What Shapes a Minibinder's Fit to a PIN-Family Toxin Component

The target is a putative toxin-antitoxin system toxin component of the PIN family, from an Acidobacteriota bacterium.

Target sequence: MRRVTFDTNVFISALNFGGNPKRLLDMAVAREVEVAISDPIIAEIERVLRVKFKWQADEVADTLKLISSFTQRVEPKQTLDVVKSDPDDNRIVECAVESGSEAIVTHDKDLLRMKEYQGIRVVKVLDFLREGPERGR

Starting minibinder, the first reference: YREMAMDLIAERANLYRAIVKKFPYAAFHQEPTMSKANEIWLEVEANENPTEAEYERIRALLDDLKEQIEAIGARMERHGDQGPPPNQ

Co-folded model of the target and the binder:
């Protein structure tokens, strides 16, 4: 099974707007892809839903419980500074490195501009969906 | 301006979520509209210090988006939820 790390905004897009991010989230729930997550990413999801989108506390808690049920939690041991413009983007790369993710899935142009980091590809949601659960053997 | 645009985006997302809670199949009819909402949000999120002109453009798009979401909600109230599309 392929392992990937989602940018925080992939989760937020899926939960608030649906579309292709939701299709990708559904693949993760169905165990067609393994998604790694870390405490900083979980905290950012919580904050954005609660503060920016004004979700009720119980709704946020239920959503975080759901996310935990299908993701693999890792604790990054290194602090990276590979994305100078946005510290939150570095938390995504740290999770991907620690988990051994093959790809980071993101809409973020700064992350996408990297194209890859230490063999970890950086790809858009739609591009990842077109690859499917098999990455070609 | 960024925070003002974010508040408008959140309002529309929550309006959509309220419609889908009441009419679960509305999601099948709203996908192009909500894809636009997502693109607007990502644009706003990426622009730390928008100009007044940039904000006014975004606000006009968000006004149109709100009307679209409200039209779907009004249709659901009049006719009820239609169920999933034939080839979902």
């Amino acid at each position: 099974m392929r392992r990937v790390t989602f940018d925080t905004n992939v989760f937020i897009s899926a939960l608030n707007f649906g579309g292709n991010p939701k299709r990708l989230l559904d693949m993760a729930v169905a165990r067609e892809v393994e998604v790694a997550i870390s405490d900083p990413i979980i905290a950012e999801i919580e904050r954005v839903l609660r503060v920016k989108f004004k979700w009720q506390a119980d709704e946020v808690a239920d959503t975080l419980k759901l996310i935990s049920s299908f993701t693999q939690r890792v604790e990054p041991k290194q602090t990276l500074d590979v994305v100078k413009s946005d510290p939150d983007d570095n938390r995504i790369v740290e999770c991907a490195v620690e988990s051994g993710s093959e790809a980071i899935v993101t809409h973020d142009k700064d992350l996408l501009r990297m194209k890859e980091y230490q063999g970890i590809r950086v790809v858009k949601v739609l591009d990842f969906l077109r690859e499917g659960p098999e990455r070609g053997r | 301006y960024r925070e003002m645009a974010m508040d408008l985006i959140a309002e529309r997302a929550n309006l959509y979520r309220a419609i889908v809670k009441k009419f679960p199949y509305a999601a099948f009819h709203q996908e192009p509209t909500m894809s636009k909402a997502n693109e607007i949000w990502l644009e706003v999120e990426a622009n730390e210090n928008p100009t007044e002109a940039e904000y006014e453009r975004i606000r006009a798009l968000l006004d149109d988006l709100k009307e679209q979401i409200e039209a779907i909600g009004a249709r659901m109230e009049r006719h009820g939820d239609q169920g999933p599309p034939p080839n979902q």

The structures and the changes in binding described here are all computed by a model; none of them has been measured in an experiment.

What happens when two helix contacts are altered together, as in K21Q/L42T? In the reference, the binder's Lys21, on helix 1, forms a salt bridge with the target's Glu59, while its Leu42, on helix 2, rests against the target's Asn9 and His107. The double mutant is predicted to bind much more weakly, so the reference stays as it is. Gln21 has only slight contact with Glu59, and Thr42 keeps His107 but loses Asn9. Elsewhere, the binder's Glu3 gains a salt bridge with the target's Lys52, and its Trp41 gains a hydrogen bond to Asn9 but leaves Ser13. A likely reason is that Gln has no charge to pair with Glu59 and Thr offers less greasy surface than Leu, though the two effects cannot be separated.

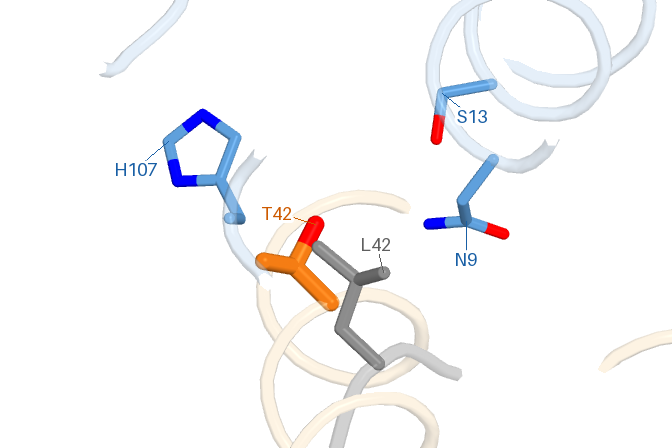
Close-up of L42T near the target's Asn9, Ser13 and His107, with the old side chain in gray, the new one in orange and the target's residues in blue. These views use one predicted model apiece and draw its polar contacts as dashes; the text goes by what most predictions agree on, which may be fewer bonds.

How much does a charged residue matter when it has no steady contact with the target? Glu39 of the binder, on helix 2, is such a residue, and the mutation E39A trims it to a small, neutral side chain. The mutant is predicted to bind about as tightly as the reference, which is kept. Ala39 has no steady contact with the target either. Presumably there was little interaction here to lose.

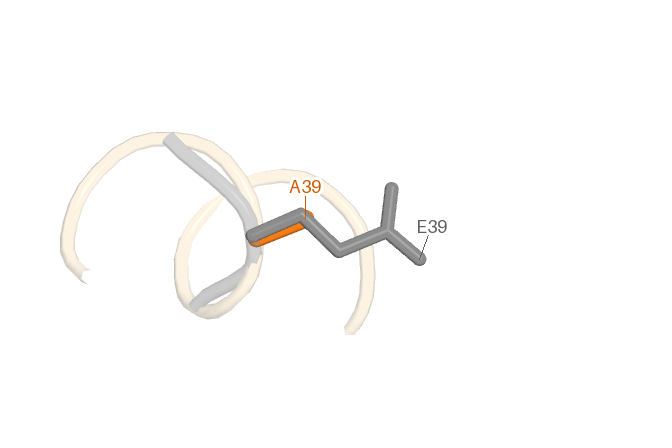
Close-up of E39A, where no target residue is close enough to be drawn.

Could a large aromatic ring make more of a spot now held by a very small side chain? The binder's Ala10, on helix 1, sits against the target's Phe53, and A10W puts the largest natural side chain in its place. This mutant is predicted to bind much more weakly, and the reference does not change. The model finds no placement for Trp10 that it can trust, so no new contacts can be read from it. Sheer size is the probable problem: the space that suits Ala next to Phe53 may not admit an indole ring.

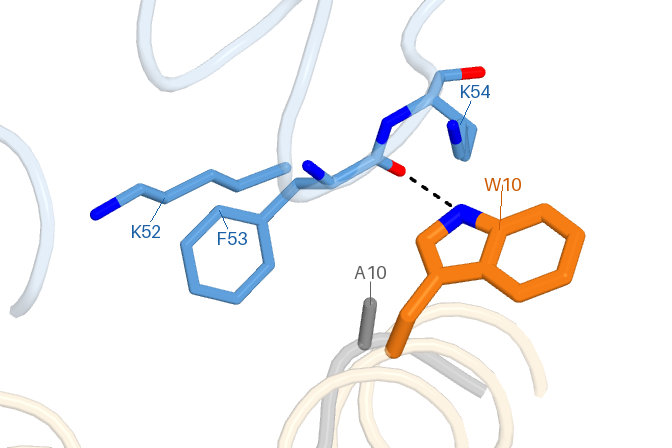
Close-up of A10W near the target's Lys52, Phe53 and Lys54.

Can greasy side chains serve helix 2 better at two positions at once? In the reference, the binder's Glu31 forms a salt bridge with the target's Arg23, and its Met34 lies against the target's Phe17. The mutant E31L/M34F is predicted to bind more weakly, and it is set aside. Phe34 still rests on Phe17, but Leu31 has no steady contact with the target. The loss of a negative charge opposite Arg23 probably contributes, although the pair of mutations leaves the share of each unknown.

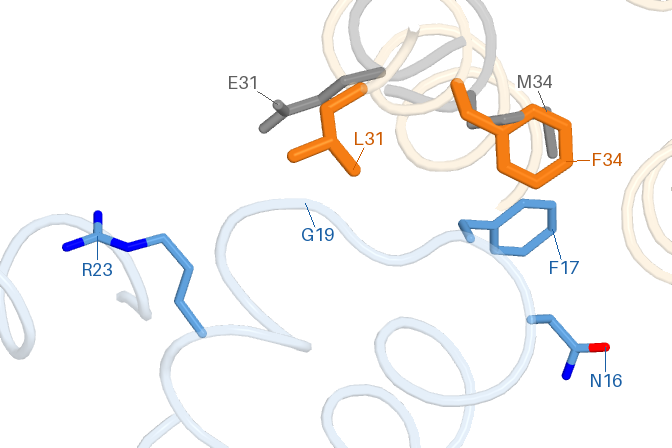
Close-up of E31L and M34F near the target's Asn16, Phe17, Gly19 and Arg23.

What if the binder's Met34 becomes Tyr instead, with nothing else altered? The old side chain is flexible and greasy, and it covers part of the target's Phe17. With M34Y, the mutant is predicted to bind much more weakly than the reference, which remains in place. Tyr34 makes only marginal contact with Phe17, and the unchanged Glu31 of the binder loses its salt bridge with the target's Arg23. Tyr carries a polar hydroxyl that Met lacks, and this may sit poorly beside a greasy partner such as Phe17.

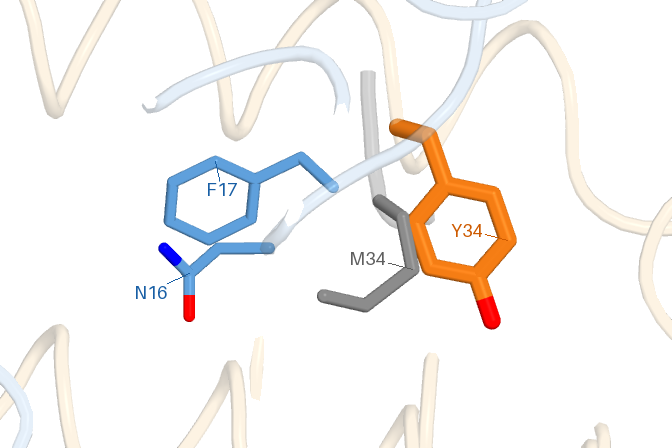
Close-up of M34Y near the target's Asn16 and Phe17.

Does the interface tolerate less bulk on helix 1 together with a reversed charge on helix 2? The mutant A13G/E31K tests both. The binder's Ala13 fits against the target's Phe17 and Phe53, and its Glu31 pairs with Arg23. The mutant is predicted to bind more weakly, leaving the reference unchanged. Gly13 has just a faint contact with Asn16 and Phe17 and none with Phe53; Lys31 is only marginally in contact with Arg23; and the binder's Trp41 moves off Ser13. Lys and Arg are both positive, so repulsion probably replaces attraction at position 31, while Gly has no side chain to fill the space at 13.

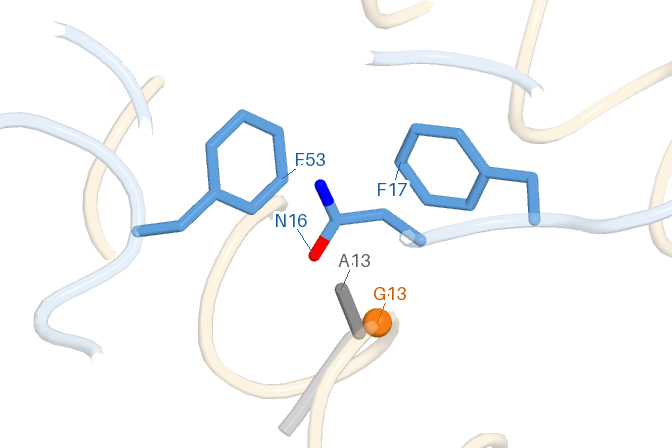
Close-up of A13G near the target's Asn16, Phe17 and Phe53.

Can mutations away from the target's surface change the prediction at all? Glu3, on helix 1 of the binder, and Met76, on helix 3, have no steady contact with the target, and E3Q/M76F alters both. This mutant is predicted to bind more tightly and becomes the new reference. Neither Gln3 nor Phe76 gains a steady contact with the target. The contacts therefore do not explain the gain, and nothing here shows which mutation matters.

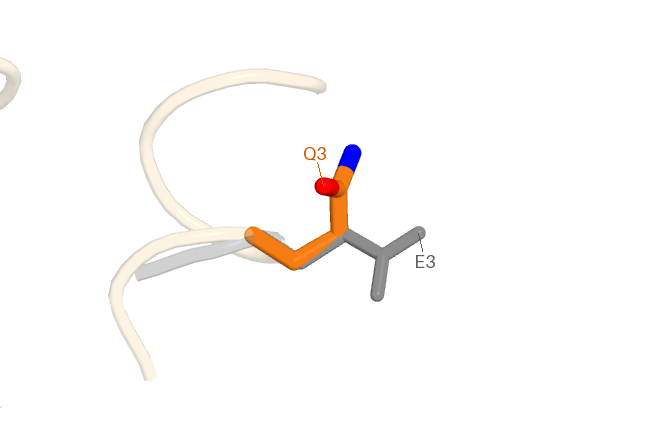
Close-up of E3Q, where no target residue is close enough to be drawn.

Would extra greasy bulk on both helices grip the target's Phe17 harder? In the reference, the binder's Ala13 touches Phe17 and Phe53, and its Ala37, on helix 2, touches Phe17; A13M/A37I enlarges both. The mutant is predicted to bind much more weakly, so it is not carried forward. Met13 does contact Asn16, Phe17 and Phe53, and Ile37 keeps Phe17, yet the binder's Ile9 loses its own hold on Phe17. More contact at the mutated positions is thus no guarantee of a better interface. Crowding is a reasonable guess, since both new side chains are much larger than Ala.

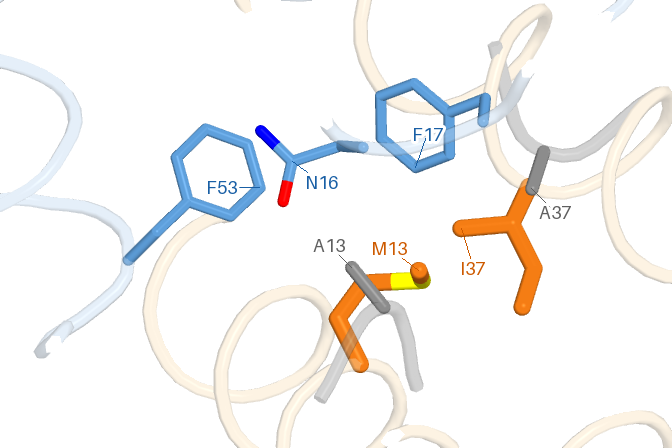
Close-up of A13M and A37I near the target's Asn16, Phe17 and Phe53.

How much does helix 2 depend on the longer side chains near its end? The binder's Leu42 rests on the target's His107 in the current reference, and its Glu45 forms a salt bridge with Lys52. The mutant L42A/E45A shortens both, and it is predicted to bind much more weakly; the reference holds. Ala42 has no steady contact, and Ala45 has only a slight one with Asn9. The binder's Asn38 gains a hydrogen bond to the backbone of Gly18, but its Glu31 loses the salt bridge with Arg23. Ala is probably too small to replace Leu here, and it cannot supply the charge that Glu offers to Lys52.

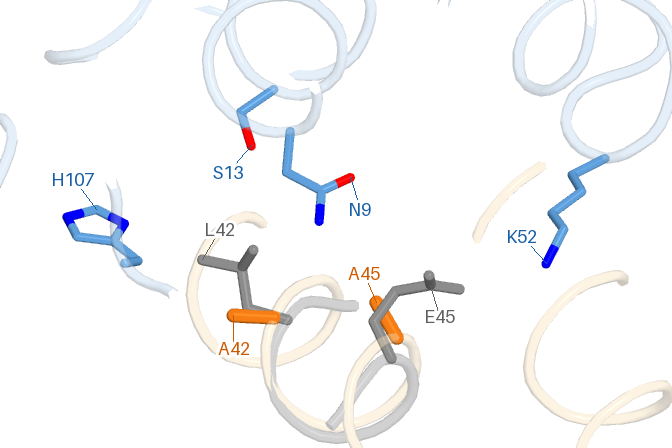
Close-up of L42A and E45A near the target's Asn9, Ser13, Lys52 and His107.

Is a side chain of nearly the same size, but with a charge, a fair substitute for Asn? The binder's Asn14, on helix 1, makes a hydrogen bond to the backbone of the target's Phe53. N14D/E48L changes it to Asp and also replaces Glu48, a loop residue without steady target contact. The mutant is predicted to bind much more weakly, and the reference stands. The model gives no trustworthy placement for either new side chain. Asp is negative where Asn is neutral, which may upset the hydrogen bond, but a contribution from Leu48 cannot be excluded.

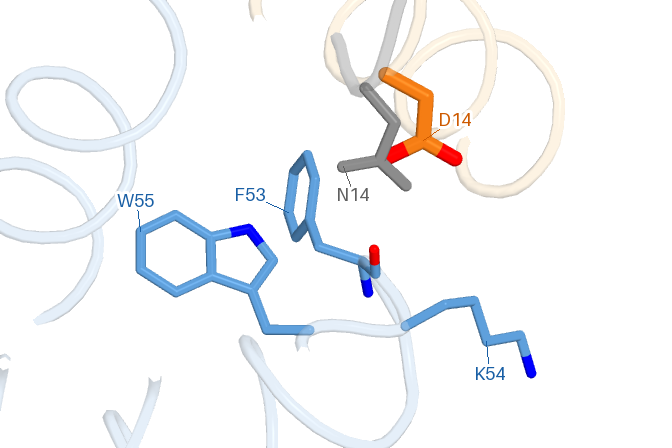
Close-up of N14D near the target's Phe53, Lys54 and Trp55.

Does the broadest contact on helix 2 need a Trp, or will a smaller aromatic do? The binder's Trp41 reaches the target's Asn9, Ile12, Ser13, Phe17 and Phe53, and W41F trims it. The mutant is predicted to bind more tightly, and Phe41 enters the reference. Phe41 retains every one of those contacts except Ser13. It is still aromatic and greasy, which plausibly explains why the contacts survive, but they do not show why the prediction improves.

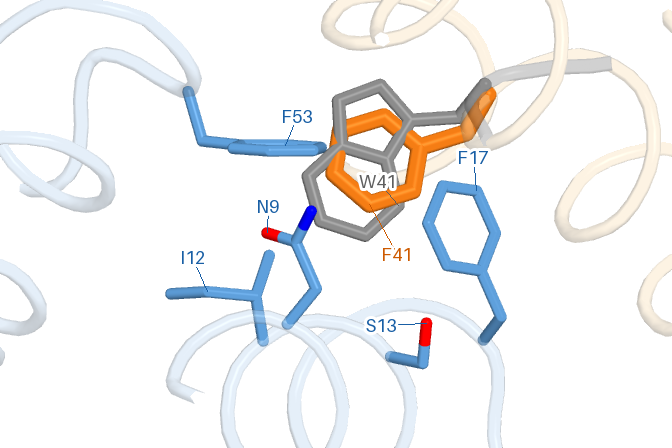
Close-up of W41F near the target's Asn9, Ile12, Ser13, Phe17 and Phe53.

What if Trp returns to position 41 while a distant Lys becomes greasy? The mutant is F41W/K66L. In the reference, the binder's Phe41 touches the target's Asn9, Ile12, Phe17 and Phe53; its Lys66, on helix 3, has no steady target contact. The mutant is predicted to bind much more weakly and is dropped. Trp41 covers the same four residues as Phe41, and Leu66 touches nothing steadily, but the binder's Tyr16 loses its contact with Phe17. These contacts hardly account for so large a drop, and the two mutations cannot be told apart.

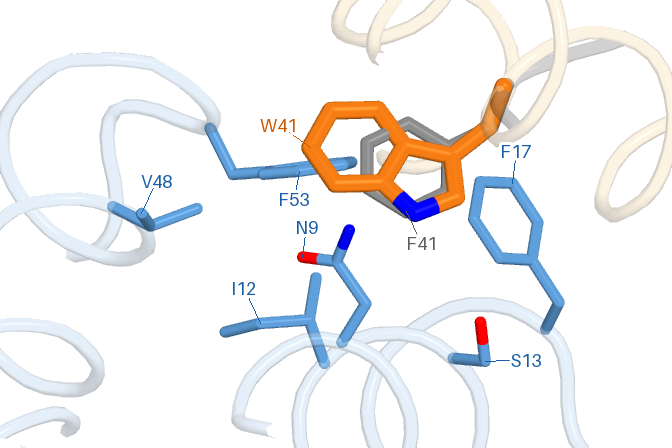
Close-up of F41W near the target's Asn9, Ile12, Ser13, Phe17, Val48 and Phe53.

Can helix 1 accept slightly longer side chains where it meets the target's Phe53? The binder's Ala10 lies against Phe53, and its Asn14 hydrogen-bonds to that residue's backbone; A10I/N14Q extends both. The mutant is predicted to bind much more weakly, so the reference is retained. Ile10 now touches Lys52 as well as Phe53, but Gln14 has only weak contact with Phe53 and Lys54. The binder's Met6 loses Lys52 and Phe53, and its Tyr16 loses Phe17, while Asn38 gains contact with Ser13. The added length probably disturbs a close fit, although either mutation could be responsible.

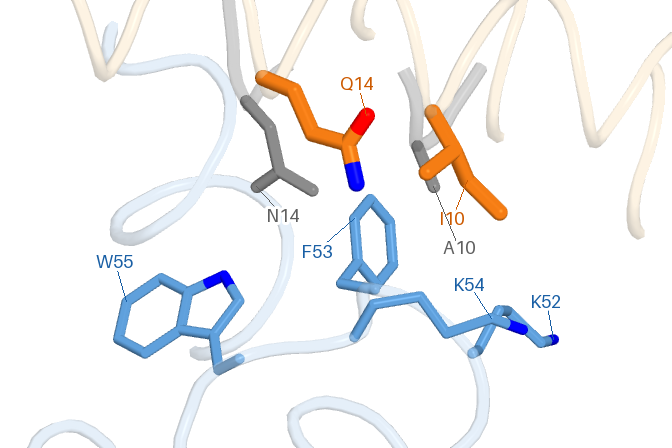
Close-up of A10I and N14Q near the target's Lys52, Phe53, Lys54 and Trp55.

Could an aromatic residue with a hydroxyl replace the charge at position 31? In the reference, the binder's Glu31 sits against the target's Gly19 and forms a salt bridge with Arg23. E31Y is tested alone, and the mutant is predicted to bind much more weakly; Glu31 stays. Tyr31 keeps its contact with Gly19 and gains a hydrogen bond to Asn20, but the salt bridge is gone. A neutral Tyr cannot offer Arg23 an opposite charge, and the new hydrogen bond seems not to compensate.

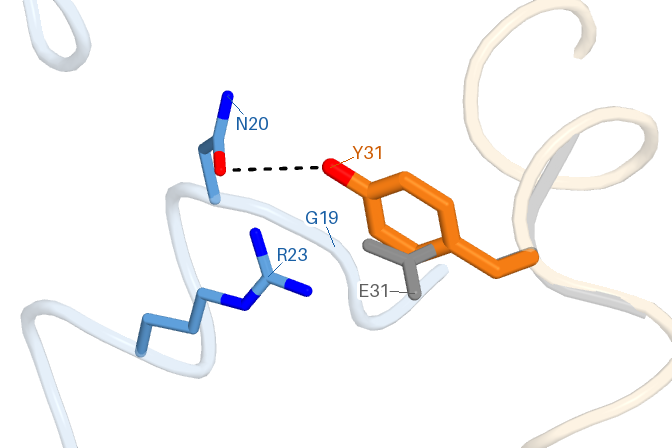
Close-up of E31Y near the target's Gly19, Asn20 and Arg23.

How does Trp41 fare with a different companion? The mutant Q30L/F41W changes the binder's Gln30, on helix 2, which has no steady target contact, and its Phe41, which touches the target's Asn9, Ile12, Phe17 and Phe53. It is predicted to bind more tightly, and both mutations pass into the reference. Trp41 keeps those four contacts and adds Ser13, while Leu30 still touches nothing steadily. The larger aromatic surface of Trp may help, but Leu30 arrived with it, so the gain cannot be assigned.

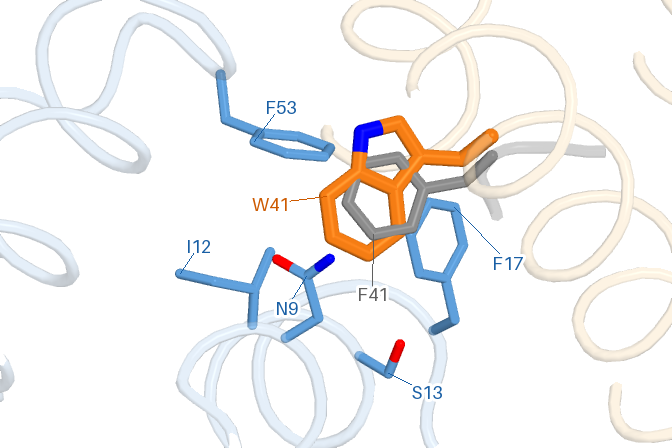
Close-up of F41W near the target's Asn9, Ile12, Ser13, Phe17 and Phe53.

What follows when helix 1 gives up two positive charges? The binder's Arg2 lies near the target's Lys52, like charge facing like, whereas its Arg17 contacts Trp55 and forms a salt bridge with Glu59. The mutant R2E/R17L is predicted to bind with about the same strength, and the reference is left alone. Glu2 has a slight contact with Lys52, and Leu17 has equally slight ones with Leu15, Asn16 and Trp55. Relief from repulsion at position 2 may offset the salt bridge lost at 17, but the pair does not prove it.

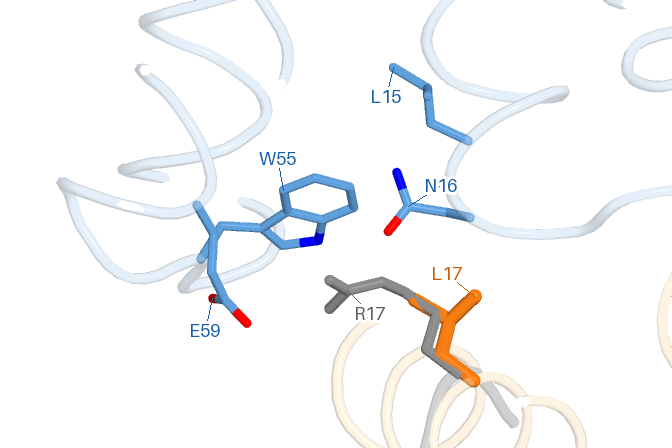
Close-up of R17L near the target's Leu15, Asn16, Trp55 and Glu59.

Can Pro and Tyr take over the end of helix 2? In the reference, the binder's Leu42 contacts the target's His107, and its Glu45 forms a salt bridge with Lys52. The mutant L42P/E45Y is predicted to bind much more weakly, and the reference is unchanged. Pro42 has only a faint contact with Asn9. Tyr45 is busy, with hydrogen bonds to Glu44 and Arg47 and contacts with Val48 and Lys52, and the binder's Gln3 gains a hydrogen bond to Lys52. Meanwhile, the binder's Ile9 shifts from Phe17 to Phe53. Pro fits poorly within a helix, which may be part of the cause, and Tyr lacks the negative charge of Glu.

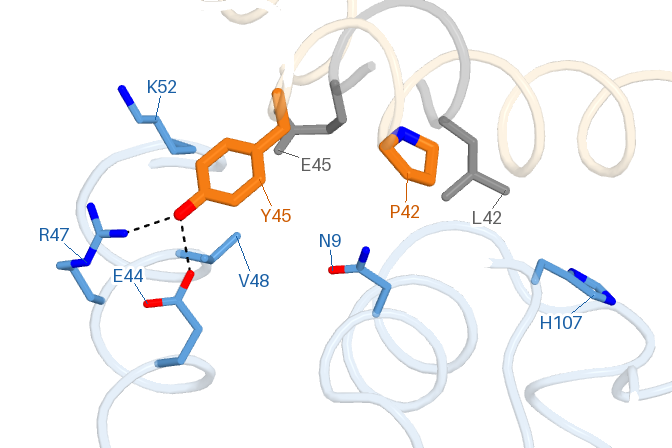
Close-up of L42P and E45Y near the target's Asn9, Glu44, Arg47, Val48, Lys52 and His107.

The best design overall is the last reference. It differs from the starting minibinder by E3Q, Q30L and M76F, with Trp back at position 41, and it is predicted to bind much more tightly than the start.

Final minibinder sequence: YRQMAMDLIAERANLYRAIVKKFPYAAFHLEPTMSKANEIWLEVEANENPTEAEYERIRALLDDLKEQIEAIGARFERHGDQGPPPNQ

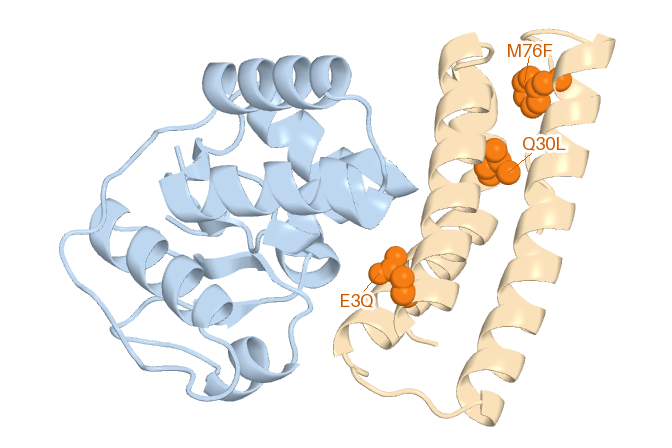
The whole final complex, with the target in pale blue, the binder in pale orange and the side chains that differ from the start shown as orange spheres.

What, then, does this target want from a binder? The predictions favor two helices that enclose the target's Phe17 and Phe53 with greasy side chains of well-chosen size. On helix 1, position 10 favors a small Ala: Trp alone does badly, and Ile does badly in company. Ala also looks best at 13 and 37, though every alternative there was tested in a pair. On helix 2, Met suits position 34 better than Tyr, and probably better than Phe. Position 41 wants a broad aromatic; both Trp and Phe appear in improved designs, so the choice seems to depend on the rest of the sequence.

Charge and polarity matter around that core. Position 31 favors a negative Glu facing the target's Arg23, as Tyr alone is much worse and Leu and Lys fare worse in pairs. Glu45, facing Lys52, and Leu42, near His107, also look worth keeping, but they were only replaced alongside other mutations, twice with each other. Asn14 seems to suit the backbone of Phe53 better than Asp or Gln, with the same reservation. Arg17 appears more negotiable, since losing its salt bridge together with R2E changes little.

The predictions advise against bulk beside Phe53, lost or reversed charge opposite Arg23, and shortened or helix-breaking side chains near the end of helix 2. They also leave a puzzle: the three mutations that separate the final design from the start touch no target residue steadily, so its predicted gain remains unexplained by contacts.